Student: The target is the bacterial UPF0235 protein A2V69_00575, possibly just one domain of it. The site is a surface made mostly of strands, with a short stretch of loop, and the binder is a nanobody of 122 residues.

The target sequence is: MKIFVKAKPKARENKIEKIDESNFIVSVKAAPIKGKANEAIIESLAEYFHVGNSDIEIIRGHKSREKIIEINK

The starting nanobody is: QVQLQESGGGLVQAGGSLRLSCAASGNLSSIWKMGWYRQAPGKERELVAGILRNGGTAYADSVKGRFTISRDNAKNTVYLQMNSLKPEDTAVYYCAVIAFVSRDDDSLYLYWGQGTQVTVSS

The predicted pose of the binder on its target:
């Protein structure tokens, strides 16, 4: 399943806001350096969807706050 | 307020093509994501295709290779070129837009079109 993510790194809190089934805002405390924000986004989404971190793949936007992410359930 | 005007639906024979269009208008700052969803009778609404303002696209596996999404940012318009249509593509197709309304507000708002019927006969 593919979703669209607006990422907000260096946020005050980690949270996921569902816009709809395919569109999410993901806030993470992690800074956008050395992949730290991406790792936090993957971890947050894995918890939200009840899957492993390996089931979450950033397909596009590794260096962008606008991401397309594959979720393997 | 934001309004979505959809066009291009209709009846077509299997193997045929249709092009859907959706124009967004109203009080908006910028459009983050535009997309197409569909709902067949007795089924849940599903993502067909989406396109981010940075050009990133995603397609449902069932339409990949047959459908192409594109957008014209100057016109705030999204298109769906639907080729090699199958009876299984029969659904109401909805345009969806996620946009910023104000420069002072970092909130994203989801807007839906009213839907356009696509019917693919065998």
């Amino acid at each position: 399943m593919k979703i669209f993510v607006k990422a907000k790194p260096k946020a005050r809190e980690n949270k996921i806001e569902k816009i709809d089934e395919s569109n999410f805002i993901v806030s993470v405390k992690a800074a956008p350096i050395k992949g730290k924000a991406n790792e936090a986004i993957i971890e947050s989404l894995a918890e939200y969807f009840h899957v492993g971190n390996s089931d979450i793949e950033i397909i596009r936007g590794h260096k962008s706050r606008e991401k397309i992410i594959e979720i393997n359930k | 307020q934001v309004q979505l005007q959809e066009s291009g639906g209709g009846l077509v024979q299997a193997g045929g093509s249709l092009r859907l269009s959706c124009a967004a208008s109203g009080n908006l700052s910028s459009i983050w994501k535009m997309g197409w969803y569909r709902q067949a009778p007795g089924k849940e609404r599903e993502l067909v295709a989406g396109i981010l303002r940075n050009g990133g696209t995603a397609y449902a596996d069932s339409v990949k290779g047959r459908f192409t999404i594109s957008r014209d940012n100057a016109k705030n318009t999204v298109y769906l070129q639907m080729n090699s249509l199958k009876p299984e593509d029969t659904a109401v197709y909805y345009c969806a837009v996620i946009a910023f309304v104000s420069r002072d507000d970092d909130s994203l708002y989801l807007y839906w079109g009213q839907g356009t019927q696509v019917t693919v006969s065998s």

How do they meet?

Tutor: All the structures and outcomes here come from a prediction model, so real binding may differ. Numbering runs sequentially along each chain, without an antibody scheme.

In the binder's first two binding loops, CDR1 and CDR2, Trp32, Lys33, Leu52 and Ala58 gather around target Phe4. In CDR3, Ile98, Leu108 and Leu110 lie against target Ile19. Binder Arg53, Asp61 and Asp106 form salt bridges with target Glu66, Lys2 and Lys8, respectively.

Student: What happens on changing binder leucine 110 to proline, in CDR3?

Tutor: Predicted binding is stronger, and this becomes the working design. Leucine rests against target Ile19 and Asp20, while proline keeps only Ile19. Elsewhere, binder Tyr37 gains a hydrogen bond to target Ser22, the backbone of binder Tyr59 gains one to target Lys2, and binder Lys64 no longer sits near that like charge. Proline restricts the backbone, which may settle the nanobody into a better position.

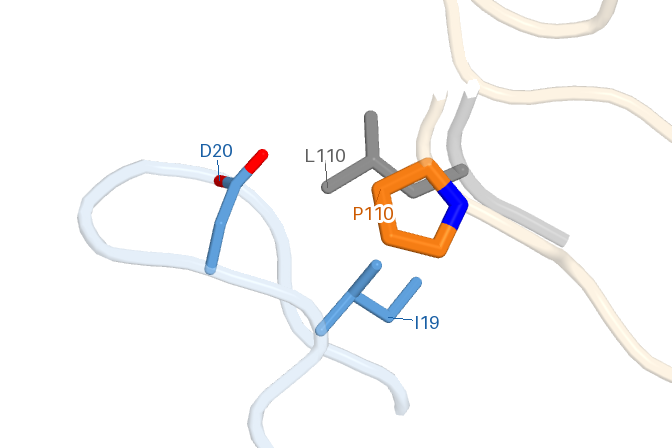
Leucine 110 to proline beside target Ile19 and Asp20, with the old side chain gray, the new one orange and target residues blue. Throughout, dashed lines are the polar contacts of just the one model drawn; the text goes by what most predictions agree on, which may be fewer bonds.

Student: And leucine 52 to phenylalanine, in CDR2?

Tutor: That variant is far less likely to bind, by the model, so leucine stays. Leu52 fits against target Phe4, Glu66 and Ile68, but with phenylalanine the model cannot place the binder reliably. Both side chains are hydrophobic, so the rigid ring's bulk is the likely trouble.

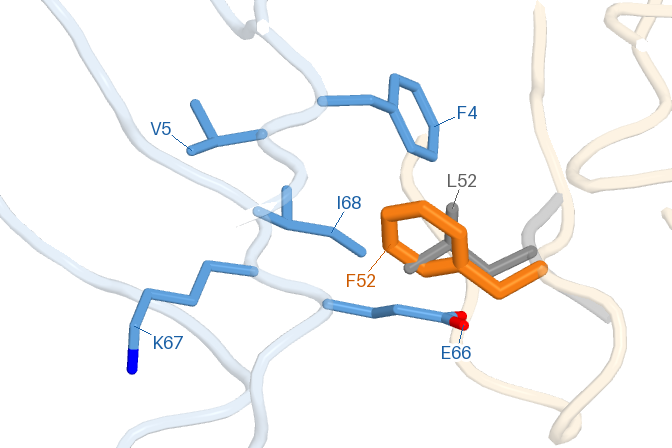
Leucine 52 to phenylalanine, near target Phe4, Glu66 and Ile68.

Student: What about glycine 56 to aspartate, in the same loop?

Tutor: Predicted affinity is higher, and the swap joins the working design. Glycine only grazes target Arg60 and Ile68, whereas aspartate lies against Arg60. A negative side chain plausibly suits that positive neighbor, although no salt bridge is predicted.

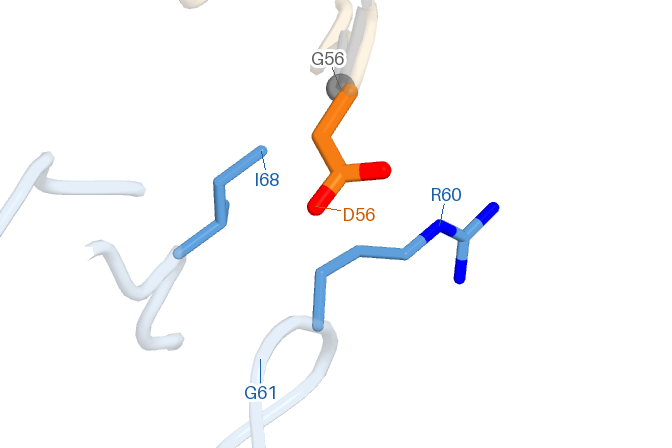
Glycine 56 to aspartate, with target Arg60, Gly61 and Ile68.

Student: How does isoleucine 98 to aspartate fare, in CDR3?

Tutor: It is predicted to bind far worse and is dropped. Isoleucine sits against target Ile19 and Asn23, and with aspartate no dependable arrangement emerges. Burying a charge beside the hydrophobic Ile19 probably strips it of water with little in return.

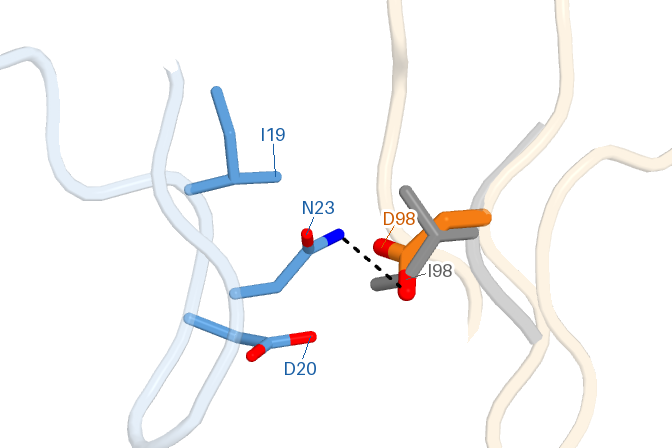
Isoleucine 98 to aspartate, beside target Ile19, Asp20 and Asn23.

Student: In CDR1, what does tryptophan 32 to glutamine do?

Tutor: Predicted binding is much weaker, so tryptophan remains. Its broad ring system spans target Phe4, Val5, Lys6 and Glu66, and the residue hydrogen bonds to Glu66. Glutamine hardly reaches Glu66. Binder Leu52 also loses target Glu66, and binder Ile98 loses target Ile19, suggesting that an aromatic ring here helps seat the wider interface.

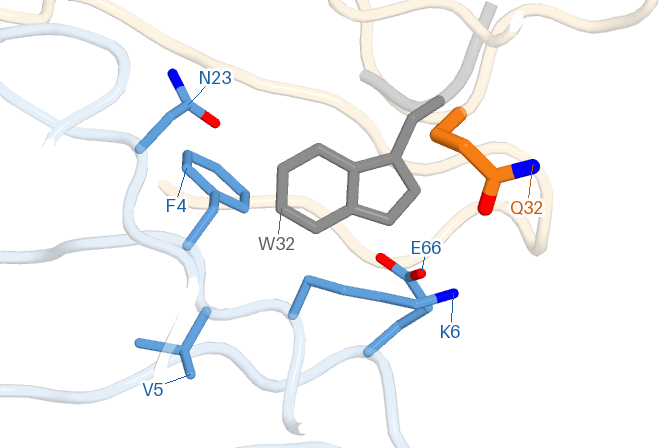
Tryptophan 32 to glutamine, among target Phe4, Val5, Lys6 and Glu66.

Student: And glycine 50 to alanine, in CDR2?

Tutor: Predicted affinity is lower, and glycine is kept. Glycine just brushes target Phe4. Alanine makes fuller contact, but binder Leu52 loses its hold on that ring, and a hydrogen bond to target Asn23 passes from binder Tyr37 to Lys33. Even a methyl group may crowd Phe4 out of its better fit.

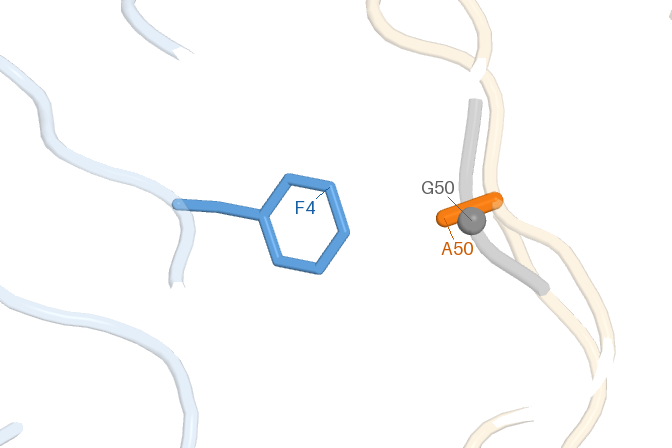
Glycine 50 to alanine, next to target Phe4.

Student: What comes of lysine 33 to glutamine, in CDR1?

Tutor: This variant is predicted to bind better and becomes the working design. Lysine contacts target Phe4 and Asn23, and glutamine retains only Phe4. However, binder Trp32 now reaches target Asn23, and binder Phe100 meets target Lys6. Removing the long, positive side chain may let its neighbors settle closer.

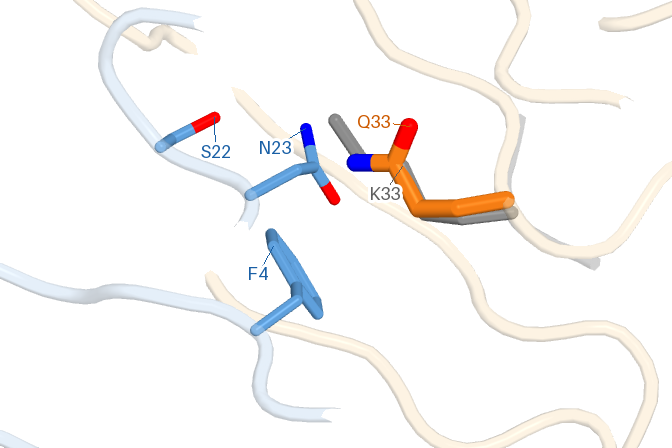
Lysine 33 to glutamine, with target Phe4, Ser22 and Asn23.

Student: How about leucine 108 to glycine, in CDR3?

Tutor: By the model, it is less likely to bind, so leucine stays. Leu108 covers target Ile19 and Ile25, while glycine scarcely meets Ile19. Among other changes, the hydrogen bond from binder Trp32 to target Glu66 disappears. The likely cost is leaving a hydrophobic patch uncovered.

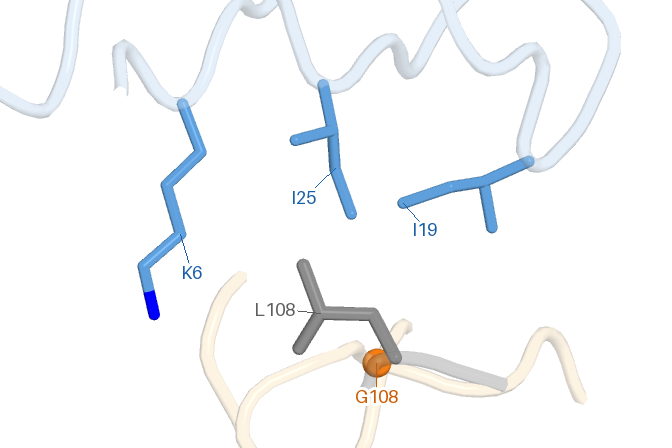
Leucine 108 to glycine, near target Lys6, Ile19 and Ile25.

Student: What does the model make of tryptophan 32 to tyrosine?

Tutor: Predicted binding is about the same, and the working design keeps tryptophan. Tyrosine holds on to target Glu66 alone, without the hydrogen bond. Binder Gln33 and Tyr37 gain hydrogen bonds to target Asn23 and Asp20, while binder Asp106 loses its salt bridge to target Lys8. Another aromatic ring seems acceptable, though the contacts don't fully explain why losing so much packing costs so little.

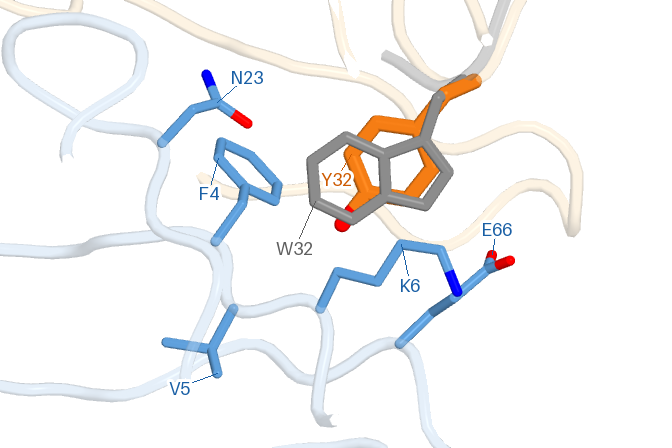
Tryptophan 32 to tyrosine, among target Phe4, Lys6, Asn23 and Glu66.

Student: And tryptophan 32 to arginine?

Tutor: Predicted affinity is far lower, and the swap is discarded. Arginine forms a salt bridge with target Glu66, but gives up tryptophan's packing and brings positive charge near target Lys6. Binder Arg53 also loses its own bridge to Glu66. A charge pair apparently cannot stand in for an aromatic ring here.

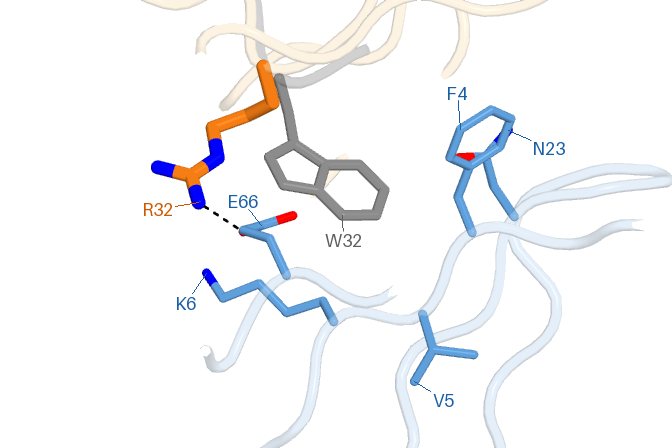
Tryptophan 32 to arginine, with target Phe4, Lys6 and Glu66.

Student: What about glycine 50 to arginine?

Tutor: The variant is much less likely to bind, by the model, so glycine remains. In place of glycine's light touch on target Phe4, there is no trustworthy complex to inspect. Taken with alanine, this suggests there is little room for a side chain.

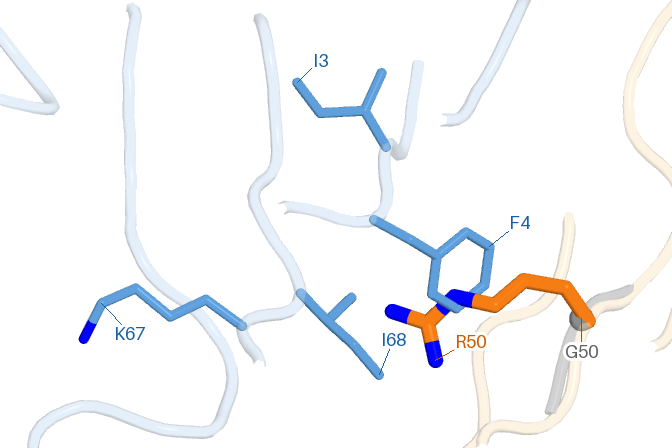
Glycine 50 to arginine, overlaid on the earlier design's pose, with target Ile3, Phe4, Lys67 and Ile68.

Student: How does leucine 108 to serine turn out?

Tutor: It is predicted to bind much worse and is not carried forward. The small, polar serine only skims target Ile19 and Ile25, which leucine covers. Binder Trp32 and Tyr37 also lose hydrogen bonds to target Glu66 and Ser22. As with glycine, the patch seems to need a larger hydrophobic partner.

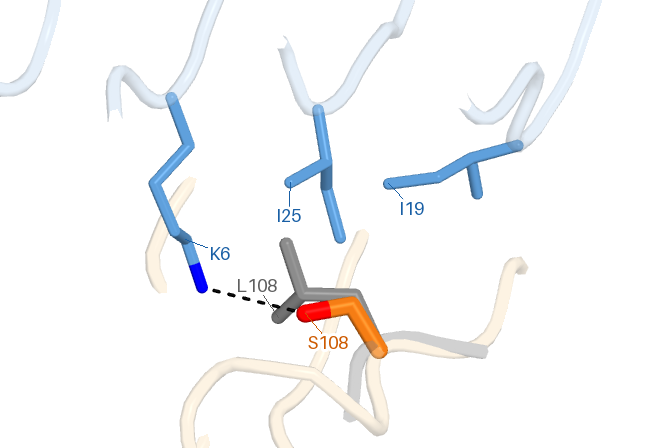
Leucine 108 to serine, beside target Lys6, Ile19 and Ile25.

Student: And isoleucine 98 to leucine?

Tutor: Predicted binding is weaker, so the working design stands. Leucine still meets target Ile19 and Asn23, and binder Gln33 gains a hydrogen bond to Asn23. But binder Trp32, Phe100 and Leu108 lose contact with target Asn23, Lys6 and Ile25, respectively. Leucine branches farther from the backbone, and that shape may disturb its neighbors.

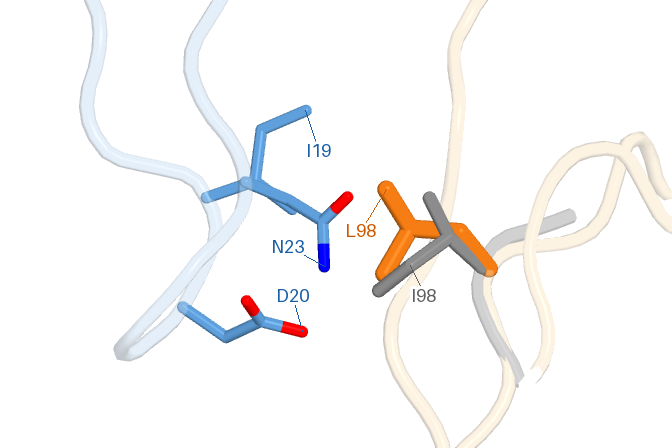
Isoleucine 98 to leucine, near target Ile19, Asp20 and Asn23.

Student: What follows from glutamine 33 to glutamate?

Tutor: Predicted affinity is essentially unchanged, and glutamine stays. Both rest on target Phe4. Glutamate adds a hydrogen bond to target Asn23 as binder Tyr37 loses its own, which may amount to an even trade.

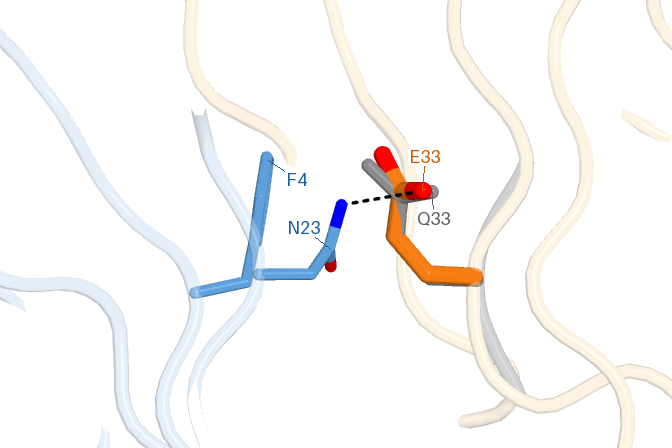
Glutamine 33 to glutamate, with target Phe4 and Asn23.

Student: How about isoleucine 98 to valine?

Tutor: The model finds it more likely to bind, and valine enters the working design. It keeps the contacts with target Ile19 and Asn23, while binder Gln33 now lies against Asn23 and hydrogen bonds to it. Binder Tyr37 loses its bond to that residue, and binder Leu47 and Phe100 draw away from target Ser22 and Lys6. Valine branches near the backbone like isoleucine but is smaller, so it may preserve the fit while freeing space.

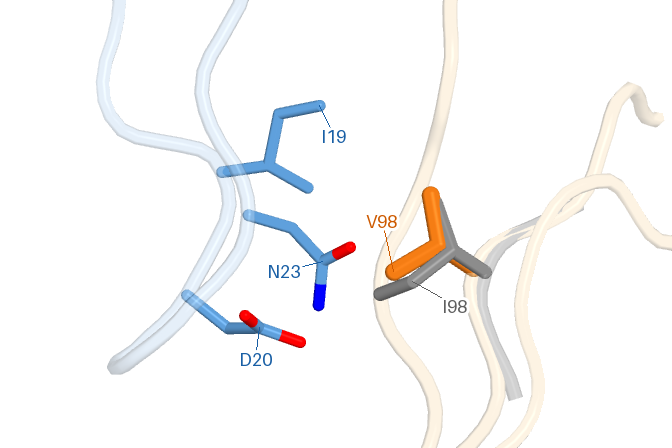
Isoleucine 98 to valine, beside target Ile19, Asp20 and Asn23.

Student: And isoleucine 51 to valine, in CDR2?

Tutor: It is predicted to bind about equally well, so isoleucine is retained. Either residue makes only glancing contact with target Phe4, so the trimmed carbon probably matters little to the interface.

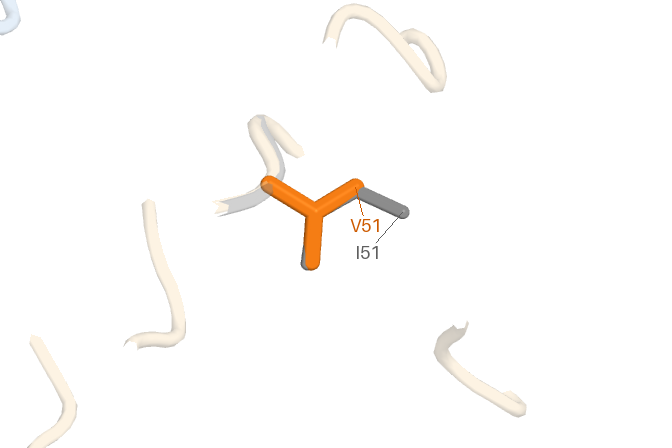
Isoleucine 51 to valine, with no target residue close enough to draw.

Student: What does tyrosine 59 to leucine do, in that loop?

Tutor: Predicted binding holds roughly steady, and tyrosine stays. Both residues hydrogen bond to target Lys2 through the backbone, which likely explains why the side chain can change.

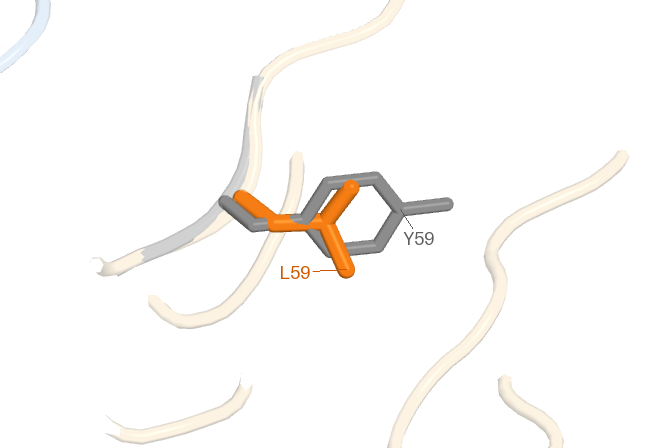
Tyrosine 59 to leucine, with no target residue near enough to be shown.

Student: And phenylalanine 100 to glutamine, in CDR3?

Tutor: There is little change in predicted affinity, and the swap is not adopted. Phenylalanine now only brushes target Lys6, and glutamine has no lasting target contact. Binder Pro110 gains contact with target Asp20. Binder Arg53 loses its salt bridge to target Glu66 but also leaves the like charge of Lys6, so these effects may cancel.

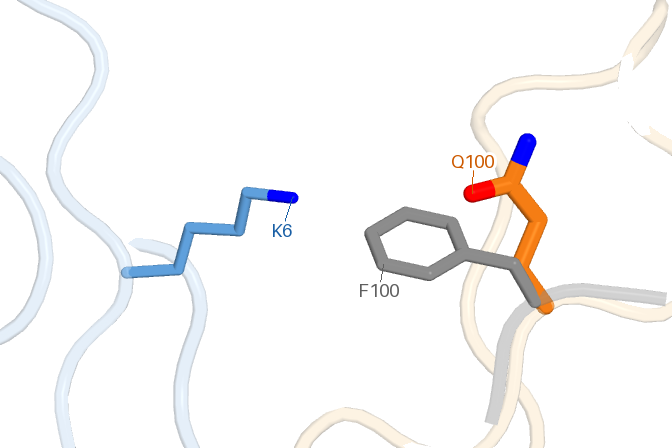
Phenylalanine 100 to glutamine, near target Lys6.

Student: Which design comes out best overall?

Tutor: The one combining leucine 110 to proline, glycine 56 to aspartate, lysine 33 to glutamine and isoleucine 98 to valine. It is predicted to bind far better than the start, and the model is confident in its interface.

Its sequence is: QVQLQESGGGLVQAGGSLRLSCAASGNLSSIWQMGWYRQAPGKERELVAGILRNGDTAYADSVKGRFTISRDNAKNTVYLQMNSLKPEDTAVYYCAVVAFVSRDDDSLYPYWGQGTQVTVSS

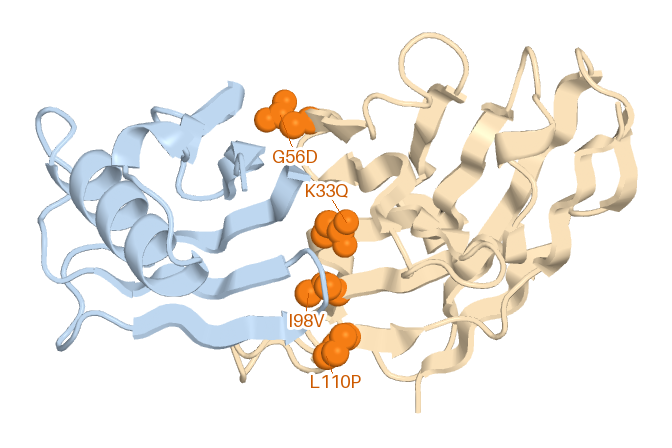
The whole final complex, with the target pale blue, the binder pale orange and side chains that differ from the start as orange spheres.

Student: So what does this target want from a binder?

Tutor: The predictions favor a close fit over two hydrophobic areas. Around target Phe4 and toward Glu66, they favor an aromatic residue at binder position 32, either tryptophan or tyrosine, with leucine at 52, glycine at 50, and glutamine or glutamate at 33. Around target Ile19 and Ile25, they favor a compact valine at binder position 98, leucine at 108 and proline at 110.

At the edges, aspartate at binder position 56 suits target Arg60. Binder Arg45, Arg53, Asp61 and Asp106 pair with target Glu21, Glu66, Lys2 and Lys8, though no variant isolates their worth. Binder positions 51, 59 and 100 tolerate the swaps tried.

In the binder, the predictions argue against added bulk at 50 or 52, glutamine or arginine at 32, aspartate or leucine at 98, and a small side chain at 108.